Mutating a minibinder against TsaE

The starting design was a 69-residue minibinder set against TsaE, a tRNA threonylcarbamoyladenosine biosynthesis protein from an unclassified member of Candidatus Omnitrophota. Every structure and outcome described here was predicted by computation, and none was measured.

Target sequence: MKSFEYLSQSEKETLRLGAELAPYLRWGSIVCLFGDLGSGKTTFTKGIAQGLKINQKKVNSPTFVLLNIYAGKKPLYHFDLYRMEETGEILNIGYEEFLYGDGVAVVEWADKLGDLMPKEYMSVTFVHQDNNNRLIQFEPRGKHYVGMLKKMSQSRGGMKSKIK

Starting binder sequence: SEARALAALAAQGHELTVAEVKRLVRAYWELFEDEPPDSQPMPVRFRGGGRAILDPPTSDELAERLRRQ

The binder's second strand ran alongside a target strand, with binder I53 and D55 making backbone hydrogen bonds to the stretch from target L67 to I69. D55 also formed a salt bridge with target K58. Along the binder's second helix, V18 and K22 met target E97 and F98, V25 rested on target I69, A71 and P75, and W29 covered the target loop from A71 to K73. From the binder's first strand, F46 reached target I93 and F98.

The first candidate combined K22F with I53Y and was predicted to be harmful. Phenylalanine at 22 touched target F98 and G101 but could not donate the hydrogen bond that lysine had made to the backbone of target E97. Tyrosine at 53 preserved the strand pairing and the contact with target V65. The missing hydrogen bond was one possible cost, but neither mutation was tested alone.

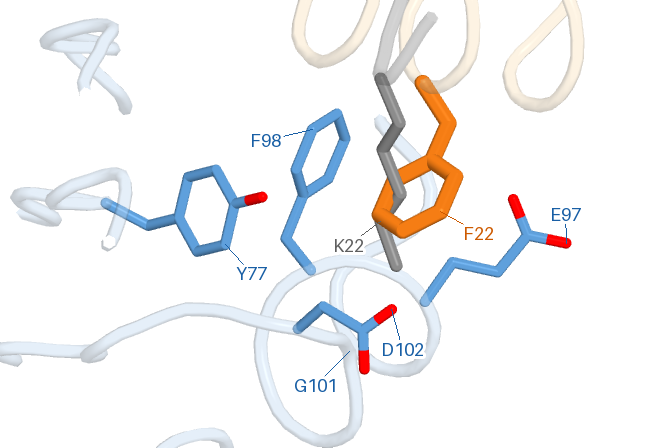
K22F beside target E97, F98 and G101, with the old side chain in gray, the new one in orange and target residues in blue. Here and below, any dashes link polar atoms that lie close in one sampled model; the discussion ignores those that don't recur across predictions.

V25A, in the second helix, was also predicted to be harmful. Where valine had spanned target I69, A71 and P75, alanine reached only P75. The binder shifted, and its A52 lost contact with target L67 and I69. In this design, valine's two extra methyl groups probably helped to seat the helix.

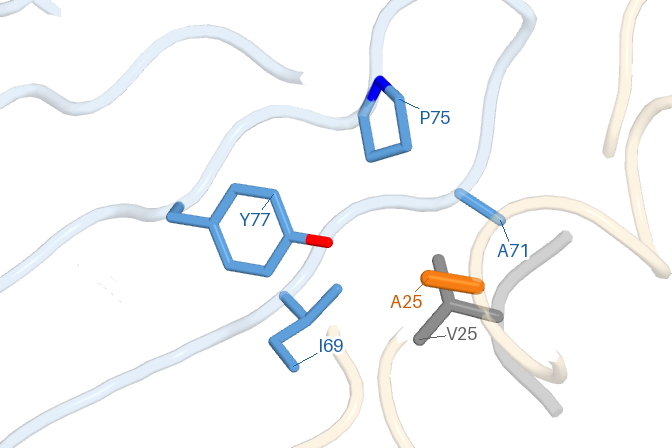
V25A with target I69, A71, P75 and Y77.

K22N was predicted to be harmless, bringing no clear change. Asparagine retained lysine's contacts and added hydrogen bonds to target Y77 and E97. The binder shifted, however, drawing its V25 away from target A71 and its A52 away from target L67 and I69. Gains and losses may have cancelled, and the mutation was not kept.

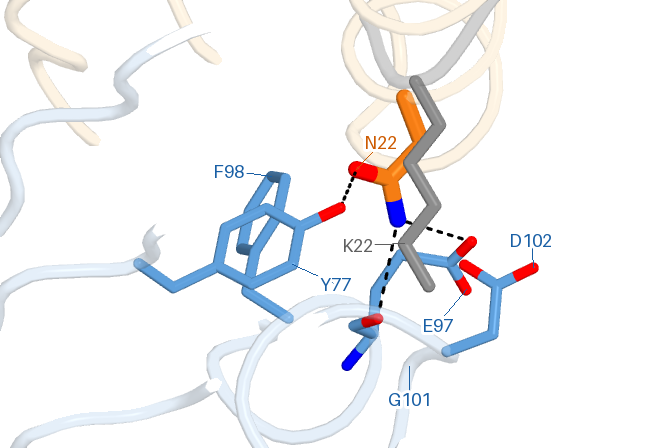
K22N near target Y77, E97 and F98.

Together, E2L, V18P and D55F were predicted to be neutral. Position 2 had no lasting contact with the target, and proline at 18 touched target E97 and F98 as valine had. F55 exchanged the salt bridge to target K58 for packing against N68, I69 and Y70 and a further backbone hydrogen bond to A71. Binder K22 gained a salt bridge to target E97, while binder Y28 and W29 left target A71. The starting design remained the best design so far.

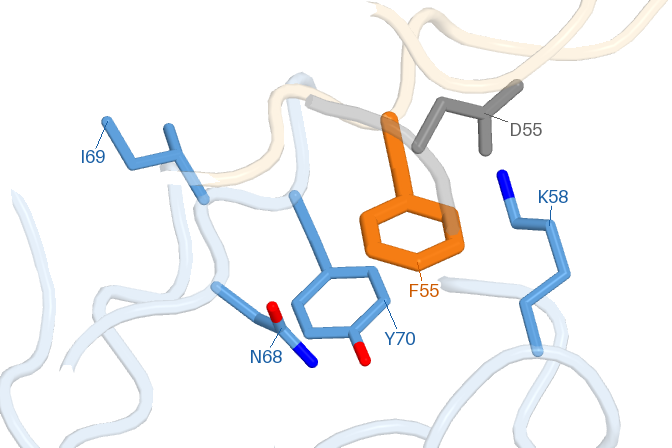
D55F among target K58, N68, I69 and Y70.

The candidate carrying G48Q, G50T and A52M was predicted to be severely harmful, and it could not be placed reliably on the target. The two glycines had grazed target N92, and A52 had sat against target L67 and I69. All three mutations enlarged small residues close to the target, so crowding was a plausible cause, as was the loss of glycine's backbone freedom at the entrance to the second strand.

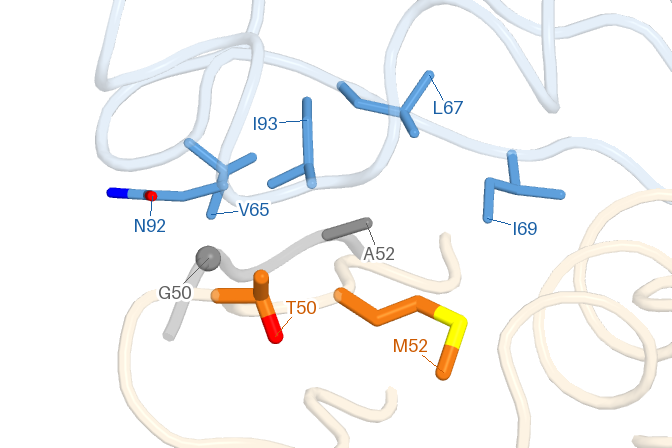
G50T and A52M laid onto the earlier design's pose, with target V65, L67, I69, N92 and I93.

V25A, A52R and I53L were likewise predicted to be very harmful, leaving no dependable binding arrangement. V25A had been less damaging alone, which suggested that the strand mutations added to the loss. A long, charged arginine would probably fit poorly where A52 had met the hydrophobic target residues L67 and I69. Leucine also favors strands less than the isoleucine that had paired with those residues.

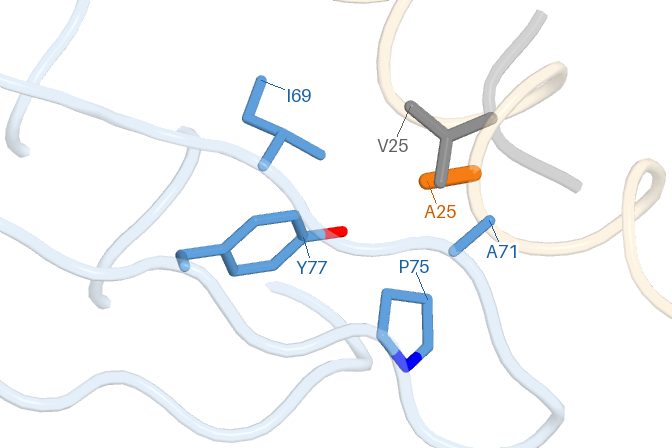
V25A facing target I69, A71 and P75.

On its own, V21F was predicted to be strongly harmful. This valine in the second helix had only brushed target I69 and F98, yet with phenylalanine the model found no convincing complex. The likeliest inference was that the ring did not fit between helix and target. A light contact need not mean that there is room for a much larger side chain.

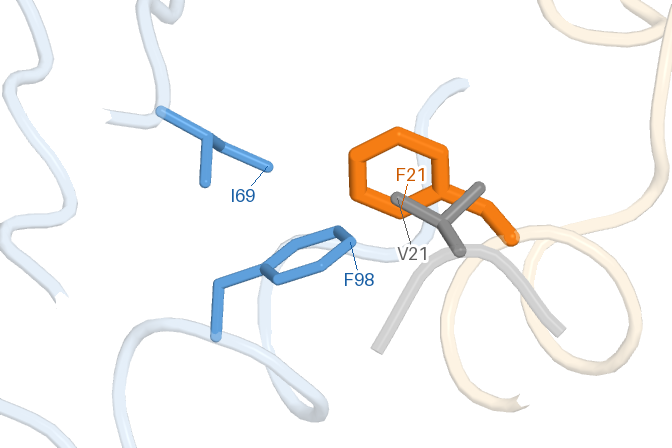
V21F next to target I69 and F98.

Pairing W29E with R51I was predicted to be harmful. The broad tryptophan ring had covered target A71, G72 and K73, whereas glutamate touched only G72. In the second strand, isoleucine gave up arginine's hydrogen bond to the backbone of target F64 and merely skimmed V65 and I93. Either loss could have mattered.

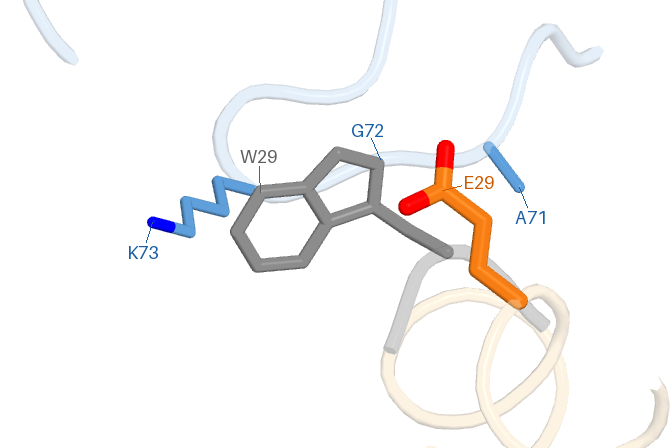
W29E beside target A71, G72 and K73.

L54V with S59R was predicted to be harmful as well. Valine in the second strand still lay against target I69, but arginine in the third helix lost serine's hydrogen bond to target N60 and found no stable partner. Other contacts were rearranged, with binder D55 gaining target Y70 and binder P56 losing target N68. This candidate alone could not show which mutation was responsible.

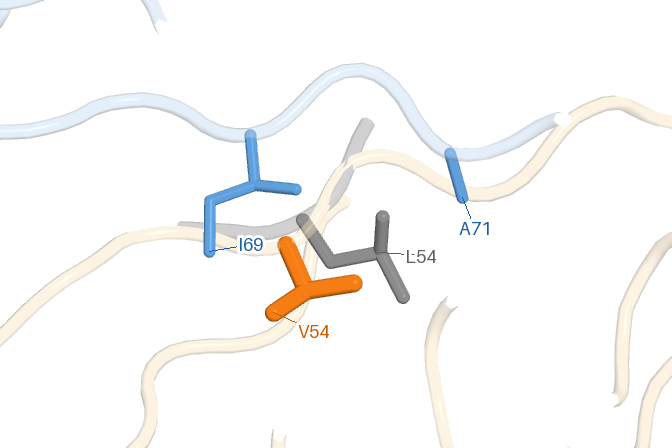
L54V with target I69 and A71.

The combination of V18P, F32P and D55F was predicted to be helpful and became the best design so far. P18 stayed against target E97 and F98. F55 gave up the salt bridge to target K58, lay against N68 and Y70, and extended the backbone pairing to A71. Binder V21 gained contact with target F98, and binder K22 a salt bridge to target E97. Much of this had also appeared in the neutral candidate with E2L in place of F32P, so the advantage seemed to depend on adding F32P or omitting E2L. Neither position held a target contact, although proline may have stiffened the loop at 32.

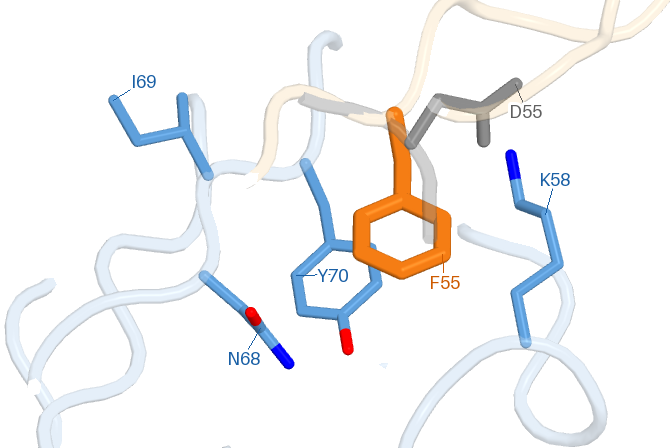
D55F alongside target K58, N68, I69 and Y70.

Made on this new background, P18I and E61Y were predicted to be harmful. Isoleucine added a contact with target G94, but binder K22 lost its salt bridge to target E97. In the third helix, E61 had touched target I54, hydrogen-bonded to the backbone of target N55 and paired its charge with target K58. Tyrosine replaced all this with packing against target K53. The lost polar interactions probably outweighed the new packing.

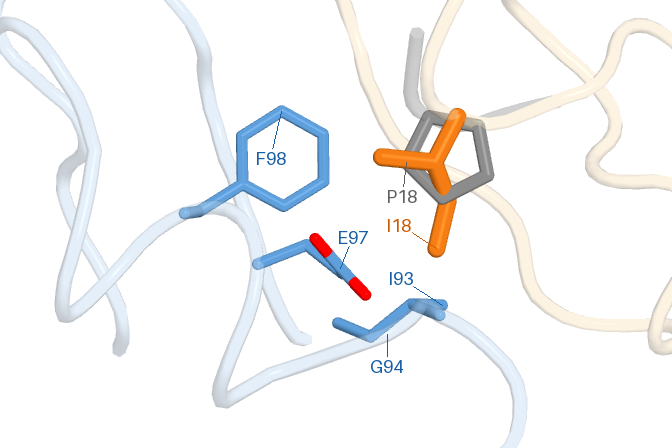
P18I near target I93, G94, E97 and F98.

Tested alone, L54V was predicted to be helpful, and it was carried forward. Valine touched target I69 as leucine had, and binder V25 regained a contact with I69 that the previous best design had lacked. A beta-branched side chain suits a strand, and its smaller size may have let the helix settle. The earlier harm from L54V with S59R could therefore have come from S59R or from the different background.

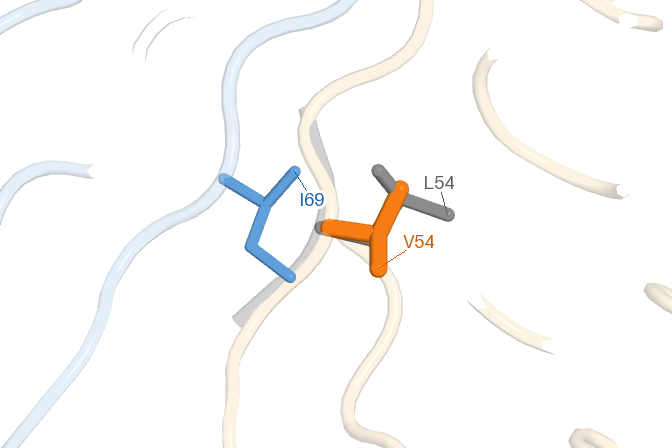
L54V against target I69.

K22I and Y28I were predicted to be harmless, but offered no gain and were not kept. I22 still lay against target E97 and F98, without lysine's hydrogen bond or salt bridge, and I28 lost tyrosine's faint contact with target A71. Binder R68 also no longer sat near the like charge of target K53. Lysine's polar contacts thus appeared dispensable in this combination.

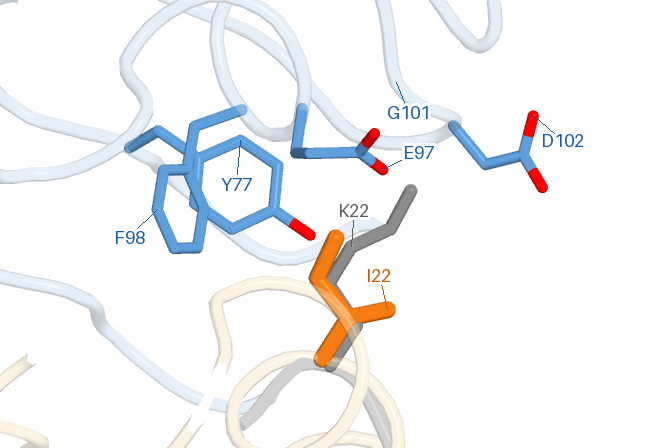
K22I with target Y77, E97 and F98.

The mutations L31A and E35D were predicted to be helpful, and both joined the best design so far. These loop positions had no persistent contact with the target before or after, so the contacts did not explain the improvement. An effect on the binder's own loop shape was possible.

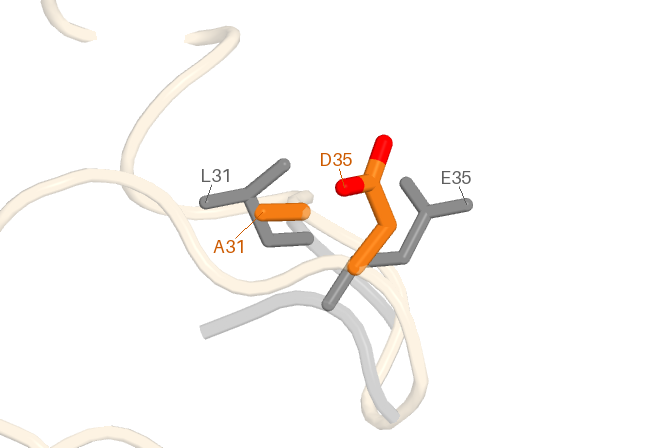
L31A and E35D, with no target residue close enough to be drawn.

For K22E, G48Y and I53L, the predicted effect was severely harmful, and the binder had no well-defined position on the target. Glutamate put a negative charge where lysine had paired with target E97, inviting repulsion. Tyrosine added bulk at the loop glycine near target N92, and leucine altered the paired strand beside target V65. Any of the three might have contributed.

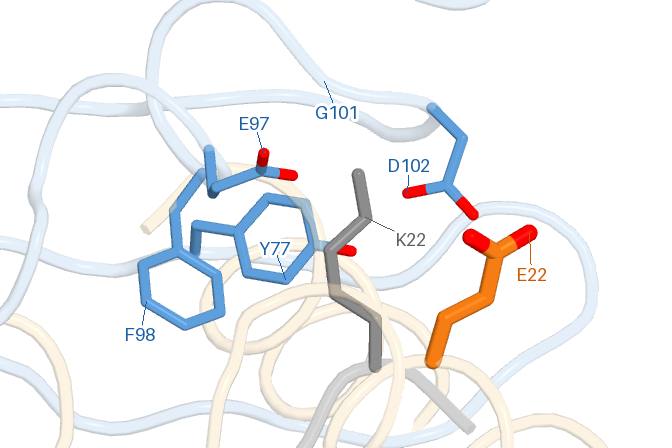
K22E laid onto the earlier design's pose, near target E97, F98 and D102.

Q12S, D60E and R68E were together predicted to be neutral and were not retained. Positions 12 and 60, in the first and third helices, made no lasting target contact in either form. R68E removed a positive charge from beside target K53 without forming a new pair, and binder R26 gained a salt bridge to target D102. These seemingly favorable charge changes gave no clear benefit.

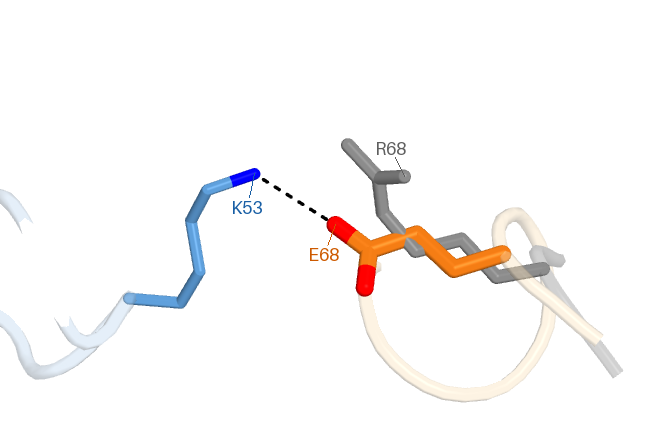
R68E and target K53.

Y28L with M42I was predicted to be harmless, leaving the best design so far unchanged. Leucine in the second helix only grazed target A71, as tyrosine had, and position 42 in the first strand stayed out of steady contact. The salt bridge from binder R26 to target D102 appeared again. The tolerance was consistent with both positions lying outside the core of the interface.

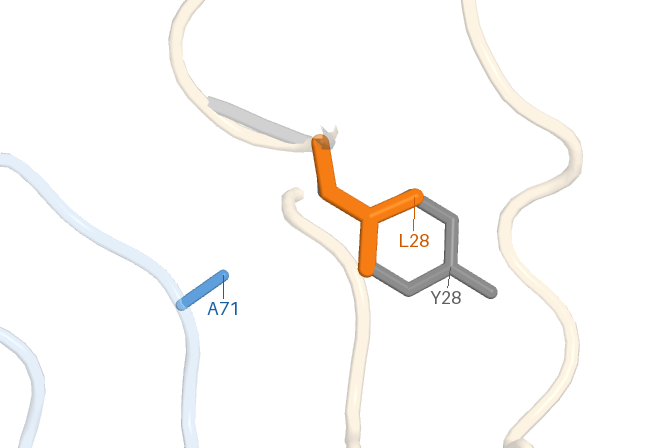
Y28L beside target A71.

A candidate with V25A, F46I and F55I was predicted to be neutral and was not adopted. Alanine lost most of valine's packing, while I46 retained target I93 and F98. I55 preserved phenylalanine's contacts and also reached target K58, and binder G50 gained a backbone hydrogen bond with target N92. These gains may have offset V25A, or this background may have depended less on the valine than the starting design had.

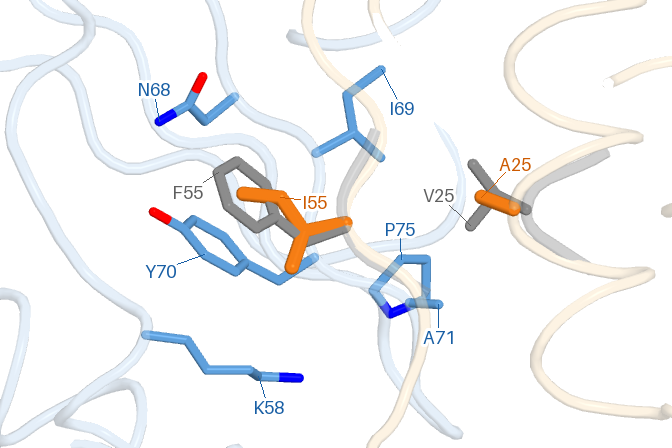
F55I and V25A with target K58, N68, I69, Y70, A71 and P75.

The best design overall was the one completed by L31A and E35D, which also carried V18P, F32P, L54V and D55F. Relative to the starting design, these mutations together were predicted to be very helpful.

Final binder sequence: SEARALAALAAQGHELTPAEVKRLVRAYWEAPEDDPPDSQPMPVRFRGGGRAIVFPPTSDELAERLRRQ

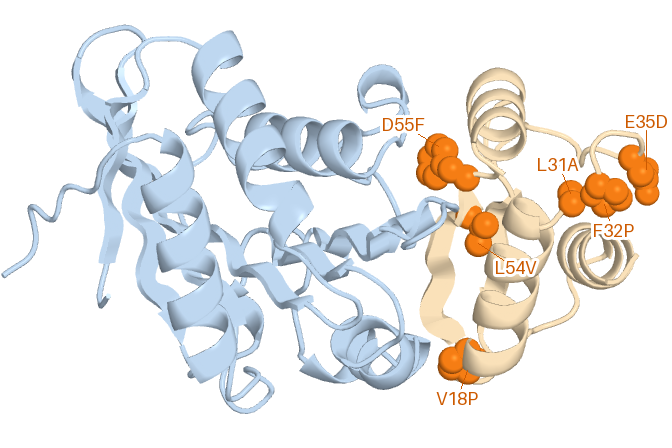
The whole final complex, with the target in pale blue, the binder in pale orange and the side chains that differ from the start as orange spheres.

For this target, the predictions favored a binder strand that paired its backbone with target L67, I69 and A71. The preferred side chains were a small alanine at binder position 52, beta-branched residues at 53 and 54, and a hydrophobic residue at 55 against target N68 and Y70. Phenylalanine and isoleucine both served at 55, though each was tested only with other mutations. Beside the strand, the predictions favored covering target I69, P75 and F98 with compact nonpolar residues at binder positions 18, 21 and 25, supported by a hydrophobic residue at 46.

Around that core, the favored design kept binder W29 on the target loop, binder R51 bonded to the backbone of target F64, and binder E61 paired with target K58. Position 22 held lysine opposite target E97 but also tolerated asparagine and, in one combination, isoleucine. The binder loop with A31, P32 and D35 was favored for reasons the contacts did not reveal.

The clearest thing to avoid was a bulky ring at binder position 21. The predictions also disfavored alanine alone at 25 in the starting design and, much more strongly, combinations that enlarged binder G48, G50 or A52, put leucine at 53, or placed a negative charge opposite target E97.